The starting design is a nanobody set against a Streptomyces killer toxin-like beta/gamma crystallin domain-containing protein.

Target sequence: MSLTKSRRRKTLQLTGTALGALVLTVATSGAAQANPMQAECSTTGAYGYVYSDWYGSDTRIDFSMTFTDMLADGHHVRARLVTTDVNNVRKNWPWHYNYGGNNTSVDVNSYATNSSGIFNWGIQVARYEGDTYLNSCTNWIV

Starting nanobody: QVQLVESGGGLVQAGGSLRLSCAASGSISSSYLTGWYRQAPGKQRELVAAITSSGKIRYADSVKGRFTLSRDNAKNTVYLQMNSLKPEDTAVYYCNVRSSYQYWGQGTQVTVSS

Folding the sequences together gives this model.
């Protein structure tokens, strides 16, 4: 025996409420979305990523970078850290090289310092024939 | 883990002011970088202002002289004072904190009417 009463009707009564443009300043709360400090990119024939388990300094990044040759064509792959500083000046850090050919990867553990601060960072992955640029990709952590 | 609570958004007439707040559950003074990004409909998210652990502050060129970023380490809070607001400032504003991970708030809407 169960008599269920549906009481969904709250009377919609107009009690003389002034219709204002209610600007609700909504304080958005909740767990922040955690993202790794990582950036990656692909181009024709190359892939790479960079990450850091950073904390504790705004003028230094310690990073790990892996980049892969994905094309059996005799061209080599390069990758480098890229950063921007307090004045929005981009710095391209020294290249690292992969001459190992198709399906080979190079791992780098290194660091970069800039007394003007490191406000953003990422990776550029590029393909070259000797010193001749072929293609590249760049991606940033933000 | 870090929780971020953003507040202070709303509707304002051009030329007006708003102050955004981002309160963090962790210490933001130990973070690599803390600041604000914004995204307008159909556009990519862009930097507005960010402050480093040592106190260096970077502003987007479009907001220099109008917006001021500040930090209160005792309250674990970062503020964005937005003056001389323009319709082009209309966007969702996101708090960002970077340490071992980066964290984003859920965003607060700022709408600047003509």
């Amino acid at each position: 025996m169960s008599l269920t009463k549906s009481r969904r009707r709250k009377t919609l009564q107009l009690t003389g409420t002034a219709l204002g443009a209610l600007v609700l300043t909504v304080a958005t709360s909740g767990a922040a979305q955690a993202n790794p400090m990582q950036a990656e990119c692909s181009t024709t024939g190359a892939y790479g990523y960079v990450y850091s388990d950073w904390y504790g300094s705004d003028t230094r990044i310690d990073f790990s970078m892996t980049f892969t040759d994905m094309l059996a064509d005799g061209h080599h792959v390069r990758a480098r850290l890229v950063t921007t500083d307090v004045n929005n000046v981009r710095k391209n850090w020294p290249w690292h090289y992969n001459y190992g050919g198709n399906n080979t990867s190079v791992d780098v553990n290194s660091y970069a310092t800039n007394s003007s601060g490191i406000f953003n960072w990422g990776i550029q992955v590029a393909r070259y024939e000797g010193d001749t640029y072929l293609n590249s990709c760049t991606n940033w952590i933000v | 883990q870090v929780q971020l609570v953003e507040s202070g958004g709303g509707l304002v007439q051009a030329g007006g002011s708003l102050r955004l707040s981002c309160a963090a559950s962790g210490s933001i003074s130990s973070s690599y970088l803390t600041g604000w990004y914004r995204q307008a409909p159909g556009k990519q998210r862009e930097l507005v202002a960010a402050i480093t652990s040592s106190g260096k502050i970077r502003y987007a060129d479009s907001v220099k002289g109008r917006f001021t970023l500040s930090r209160d380490n005792a309250k674990n809070t970062v503020y964005l004072q937005m003056n001389s607001l323009k319709p082009e400032d209309t966007a969702v504003y996101y708090c960002n904190v970077r340490s071992s991970y980066q964290y984003w708030g859920q965003g607060t809407q700022v709408t600047v009417s003509s």

Residues are numbered sequentially along each chain, not by an antibody scheme. Nothing here is measured in a lab: both the structures and the outcomes come from prediction.

The binder's CDR1 and CDR2 gather around target F119 and D58, while CDR3 lies along target A32 to M37. Framework residues Y37 and W104 cover target V142. Each step applies mutations to the baseline, the best binder so far.

The first step is G55D+Y103R. Binder G55, in CDR2, has no stable partner, while Y103, in CDR3, rests on target A32 and A34. The pair is predicted to underperform the baseline. Neither new residue holds a steady contact. Losing an aromatic ring against small nonpolar residues is a plausible cost, though replacing the flexible glycine could also matter.

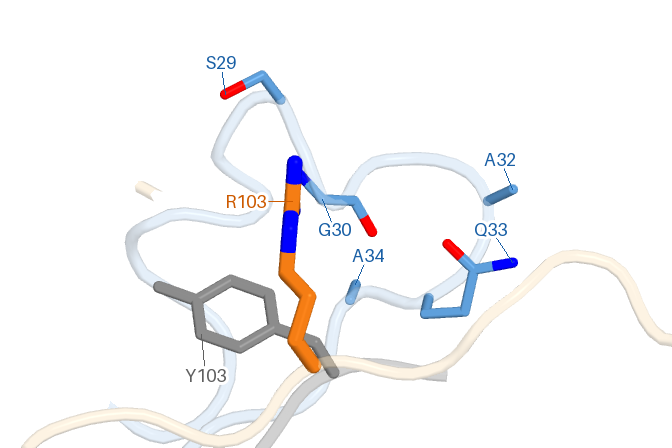
Y103R near target A32, Q33 and A34, with the old side chain gray, the new one orange and target residues blue. Only one of the repeated predictions is pictured each time, with dashes for its possible hydrogen bonds; the discussion ignores those that don't recur across predictions.

Next comes S53V+R98P. Binder S53, in CDR2, grazes target D58; R98, in CDR3, lies against target M37 and V142 and hydrogen-bonds to the backbone of F119. Versus the baseline, this variant is expected to bind far worse. No reliable pose emerges, so contacts cannot explain why. Proline lacks arginine's reach and may distort the base of CDR3, but its effect is not isolated.

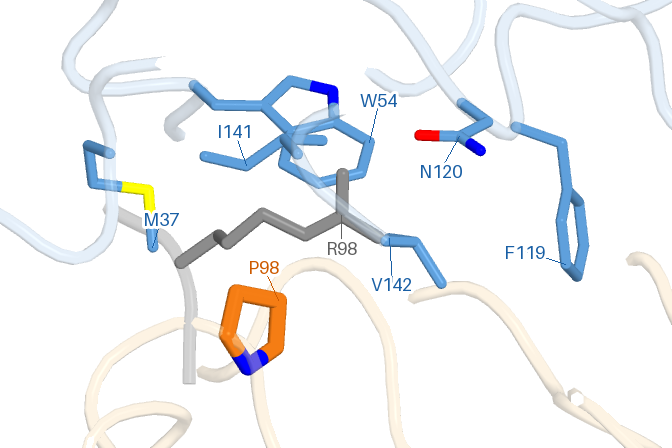
R98P with target M37, F119, I141 and V142.

A50L+S54G alters CDR2, where A50 touches target F119 and S54 hydrogen-bonds to target D58 through both backbone and side chain. These mutations leave predicted binding about as it is, and the baseline stays. L50 still meets F119. G54 only brushes D58, but binder S53 takes up the hydrogen bonding, which may compensate.

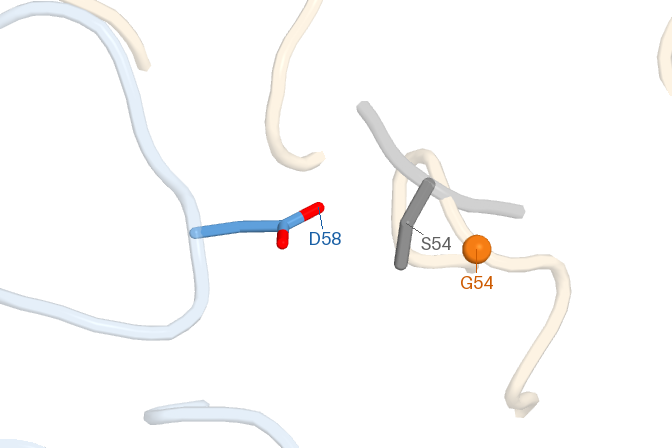
S54G beside target D58.

L33S+R58S changes CDR1's L33, which leans on target F119, and CDR2's R58, which hydrogen-bonds to target T84, D85 and N88 and rests against N88 and F119. Our model suggests that the pair enhances recognition of the target, so it becomes the baseline. S33 has no steady partner. S58 hydrogen-bonds to N88 and the backbone of target V86, and nestles against V86 and F119. A compact residue may fit here more closely than arginine, although the two mutations share the credit.

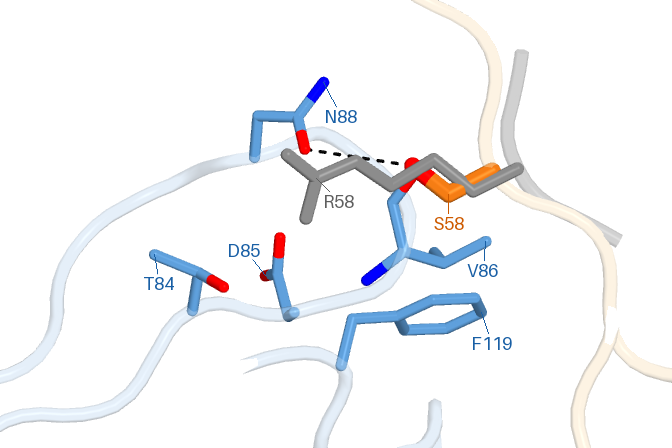
R58S among target T84, D85, V86, N88 and F119.

S54F+Y103K replaces a serine bonded to target D58 and the tyrosine on target A32 and A34. Computationally, this binder fares far less favorably than the baseline, and it cannot be placed with confidence. Since glycine was tolerated at 54, crowding by phenylalanine seems likelier than the lost hydroxyl. Lysine may also suit the alanines poorly.

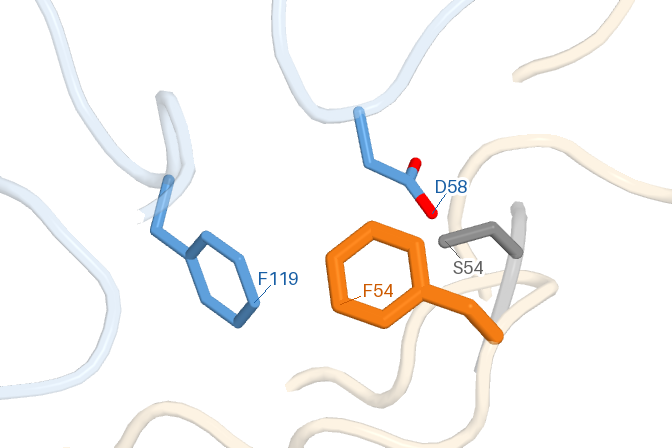
S54F with target D58 and F119.

The binder is next altered by S30R+Y103R. Its S30, in CDR1, has no lasting contact, and Y103 again starts on target A32 and A34. The predicted grip is greatly loosened. R30 finds no partner, R103 keeps only A34, and the pose shifts, taking binder Y32 off target I61 and I118. Every pair with a positive charge at 103 has fared poorly, suggesting that it suits this uncharged stretch badly.

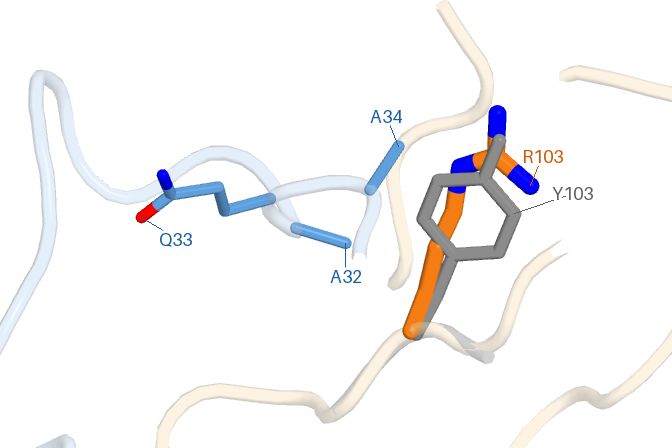
Y103R near target A32, Q33 and A34, with the old binder laid onto the new pose.

In S58Y+Y101T, the outgoing serine touches target V86, N88 and F119, and the outgoing CDR3 tyrosine covers target A34, N35 and P36. The pair is predicted to fall far below the baseline. Y58 reaches V86 and N88 but gives up the hydrogen bonds and F119. T101 trades broad packing for a hydrogen bond to the N35 backbone. Too much bulk at 58, too little at 101, or both could be responsible.

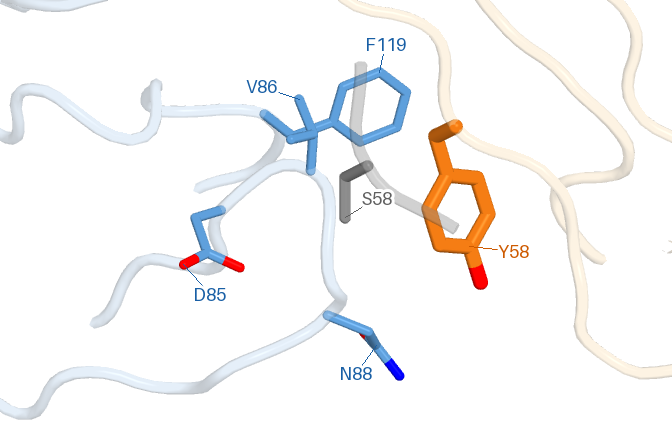
S58Y with target V86, N88 and F119.

S53Q+Y103H changes a serine that skims target G56 and D58, along with the tyrosine on target A32 and A34. Versus the baseline, the variant is expected to bind about equally well and is not kept. Q53 remains peripheral, and H103 touches only A34. R103 kept that same contact, so contacts alone do not explain the difference; histidine's flat, mostly neutral ring may be the better stand-in for tyrosine.

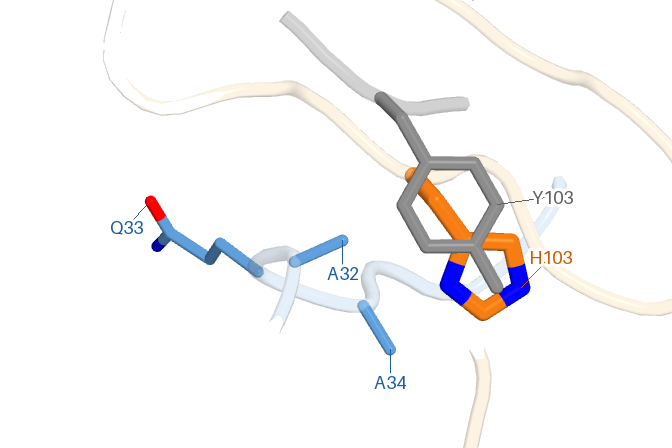
Y103H alongside target A32, Q33 and A34.

Y59T+Q102D follows. In CDR2, the backbone of Y59 hydrogen-bonds to target N88. In CDR3, Q102 pairs backbones with target N35, lies on N35 and M37, and bonds to the backbone of target I141. These mutations sharply weaken predicted binding. T59 loses its contact, and D102 retains only N35. Aspartate is shorter than glutamine and lacks its side-chain hydrogen-bond donor, which probably prevents it from bridging to I141.

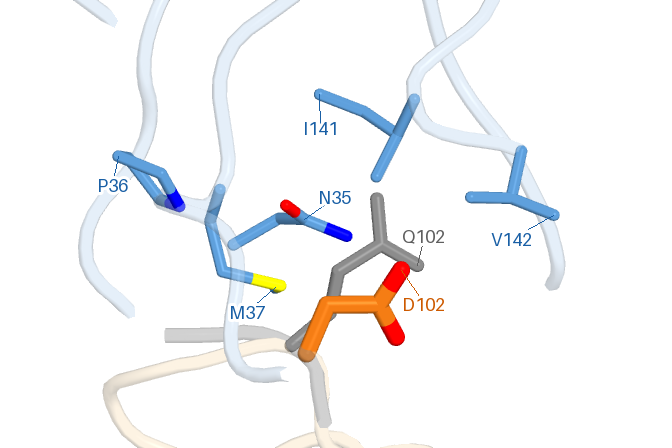
Q102D among target N35, M37, I141 and V142.

T52L+S100R changes CDR2's T52, which hydrogen-bonds to target D58 and sits against D58 and F119, and CDR3's S100, which hardly reaches target M37. Our model suggests improved recognition, and both mutations enter the baseline. L52 packs against target D58, G117 and F119, while binder S53 picks up hydrogen bonds to D58. R100 forms a salt bridge with target D53. Fuller packing and the new charge pair could each contribute.

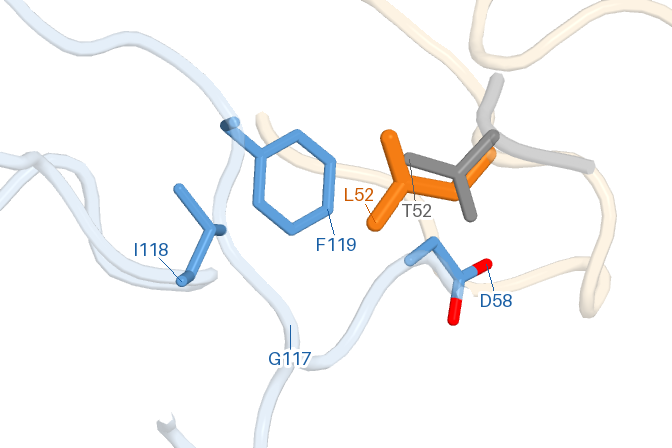
T52L against target D58, G117, I118 and F119.

Then comes Y32N+S58A. CDR1's Y32 spans target W54, S57, D58 and W121 and bonds to the I118 backbone; S58 touches target V86 and F119 and bonds to the V86 backbone. Computationally, this binder compares unfavorably with the baseline. N32 moves to target W54 through S57, forming backbone hydrogen bonds, while binder S53 lets go of D58. A58 keeps its packing without the hydrogen bond. The new polar contacts perhaps cannot replace the tyrosine's broad surface.

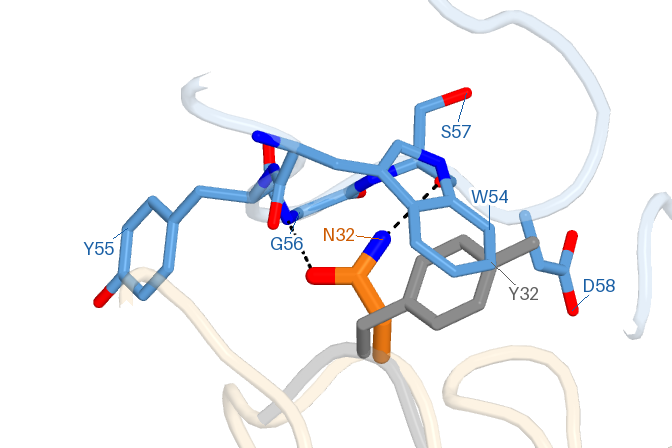
Y32N near target W54, Y55, G56, S57 and D58, with the old binder laid onto the new pose.

The binder is now altered by S31I+L52N. Its S31, in CDR1, just brushes target W54, and L52 covers target D58, G117 and F119. The predicted grip stays much as it was, as does the baseline. I31 has no stable contact, and N52 retains D58 and F119. Asparagine resembles leucine in shape, so filling this space may matter more than being hydrophobic.

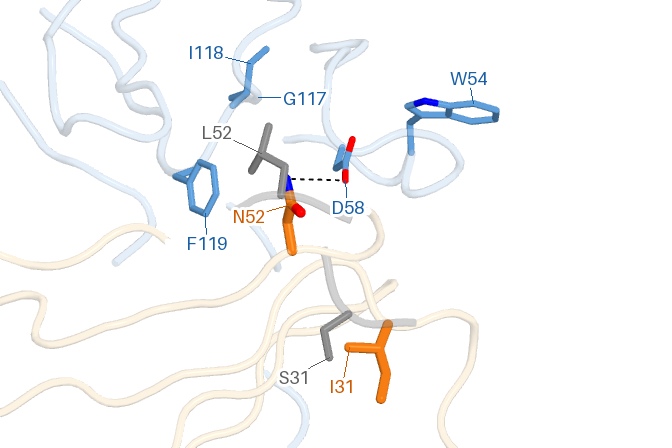
L52N and S31I with target W54, D58, G117 and F119.

S33Y+K56P replaces a CDR1 serine with no steady partner and a CDR2 lysine resting on target S116. The pair is predicted to outperform the baseline and takes its place. Y33 and P56 both settle against target F119, as does binder A50, although binder Y32 leaves target W54, I118 and W121. Enclosing the phenylalanine with nonpolar surface is a likely benefit, and proline may also stiffen the loop.

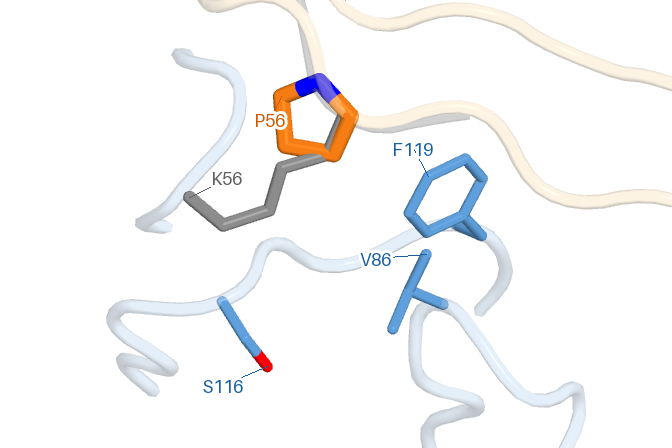
K56P near target V86, S116 and F119, with the old binder laid onto the new pose.

Y32E+Q102H changes the tyrosine now lying on target G56, S57 and D58, and the glutamine linking target N35, M37 and I141. Versus the baseline, this variant is expected to bind worse. The pose shifts: E32 has no steady contact, and H102 keeps M37 but exchanges N35 and I141 for target S52 and Y55. Repulsion between glutamate and D58 may contribute, as may the lost backbone pairing with N35.

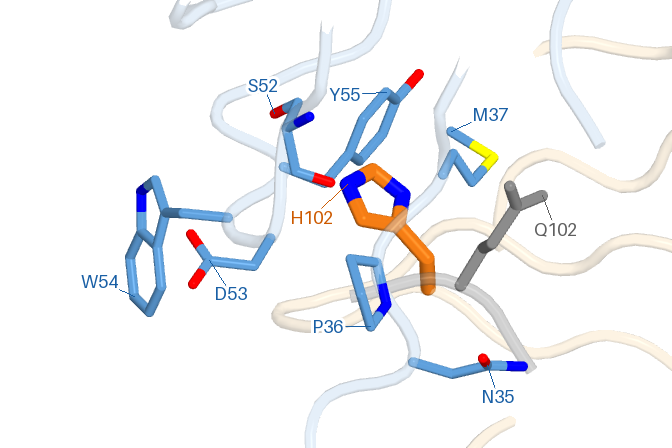
Q102H with target N35, M37, S52 and Y55.

I57V+S58V changes CDR2 neighbors. I57 grazes target V86 and F119, while S58 packs against both and hydrogen-bonds to target V86 and N88. The mutations leave predicted binding essentially unchanged, so the baseline stands. V57 stays marginal, and V58 fits against V86, N88 and F119. Serine's hydrogen bonds therefore seem dispensable when another compact side chain fills the space.

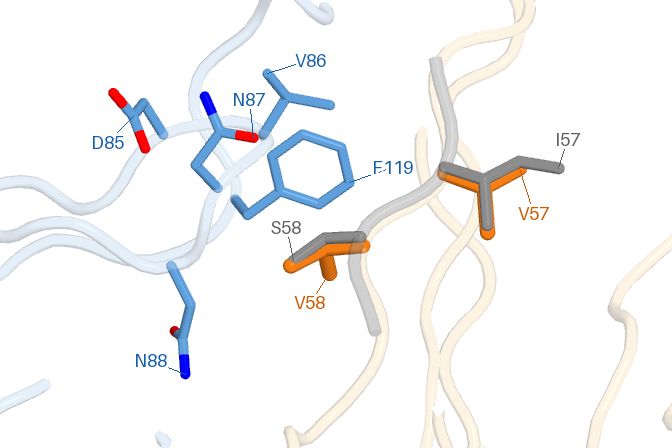
S58V and I57V beside target V86, N88 and F119.

Y33R+P56E replaces two residues lying against target F119. Our model suggests that this severely hinders recognition, and it yields no trustworthy pose to inspect. Serine at 33 and lysine at 56 were workable earlier, so lost packing alone seems insufficient. Crowding these particular charged groups around the phenylalanine may be the added cost.

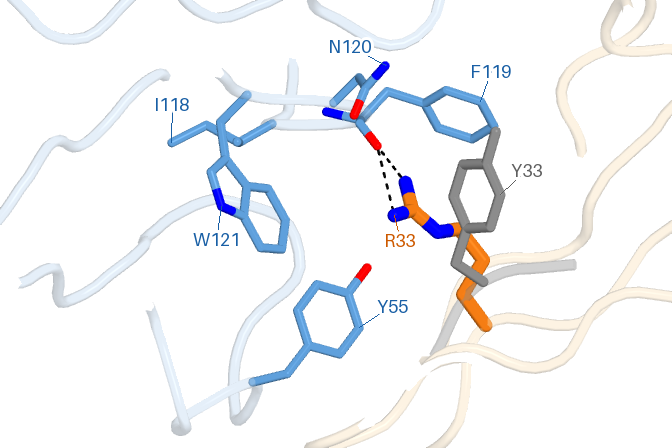
Y33R with target I118, F119, N120 and W121.

L52S+S58G shrinks the leucine on target D58, G117 and F119 and the serine on target V86, N88 and F119. Computationally, this binder fares less favorably than the baseline. S52 moves to hydrogen-bond with target S57, G58 scarcely touches V86 and F119, and the shifted pose pulls binder Y32 off target G56, S57 and D58. Probably too little side-chain volume remains to seat CDR2.

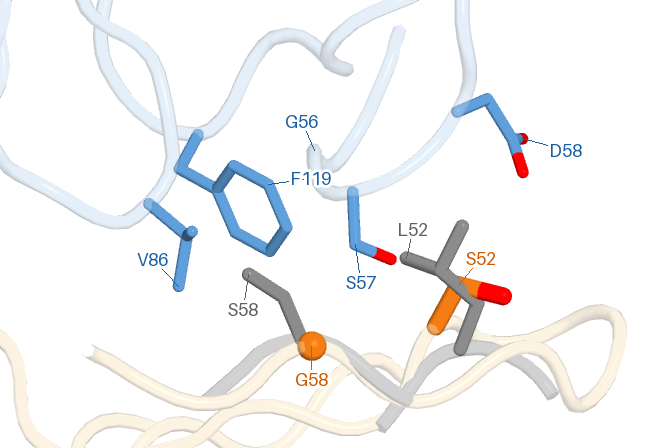
L52S and S58G near target S57, D58, V86 and F119, with the old binder laid onto the new pose.

The best design overall is the baseline set by S33Y+K56P. Relative to the start it carries L33Y+T52L+K56P+R58S+S100R, and it is predicted to bind far better, with a confidently modelled interface.

Final nanobody: QVQLVESGGGLVQAGGSLRLSCAASGSISSSYYTGWYRQAPGKQRELVAAILSSGPISYADSVKGRFTLSRDNAKNTVYLQMNSLKPEDTAVYYCNVRSRYQYWGQGTQVTVSS

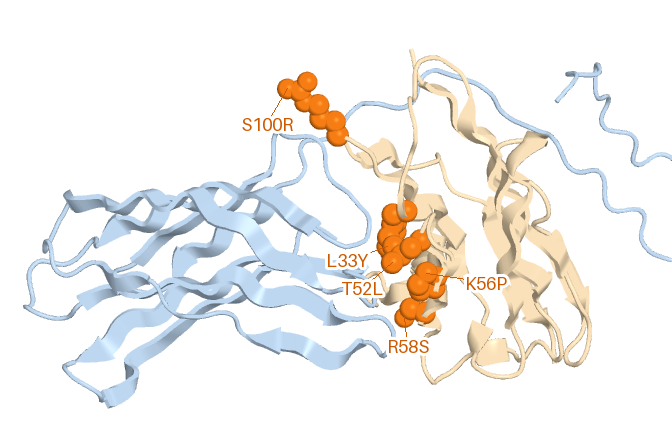
The whole final complex, with the target pale blue, the binder pale orange and side chains that differ from the start as orange spheres.

Because mutations came in pairs, individual preferences remain inferences. The predictions favor surrounding target F119 with binder Y33, A50, L52 and P56, with a medium-sized residue such as leucine or asparagine at 52. Binder position 58 does best with compact serine or valine against target V86 and N88. Around target D58, they favor binder Y32 for packing and a small residue at 54, with hydrogen bonds from S54 or S53.

In CDR3, they favor keeping R98 on the target F119 backbone, R100 paired with target D53, and Q102 bridging target N35 and I141. Rings suit the target's A32 to N35 stretch: tyrosine at binder 101, and tyrosine or histidine at 103. The predictions argue against positive charge at binder 103, proline at 98, bulky rings at 54 or 58, R33 combined with E56, and shrinking 52 and 58 together.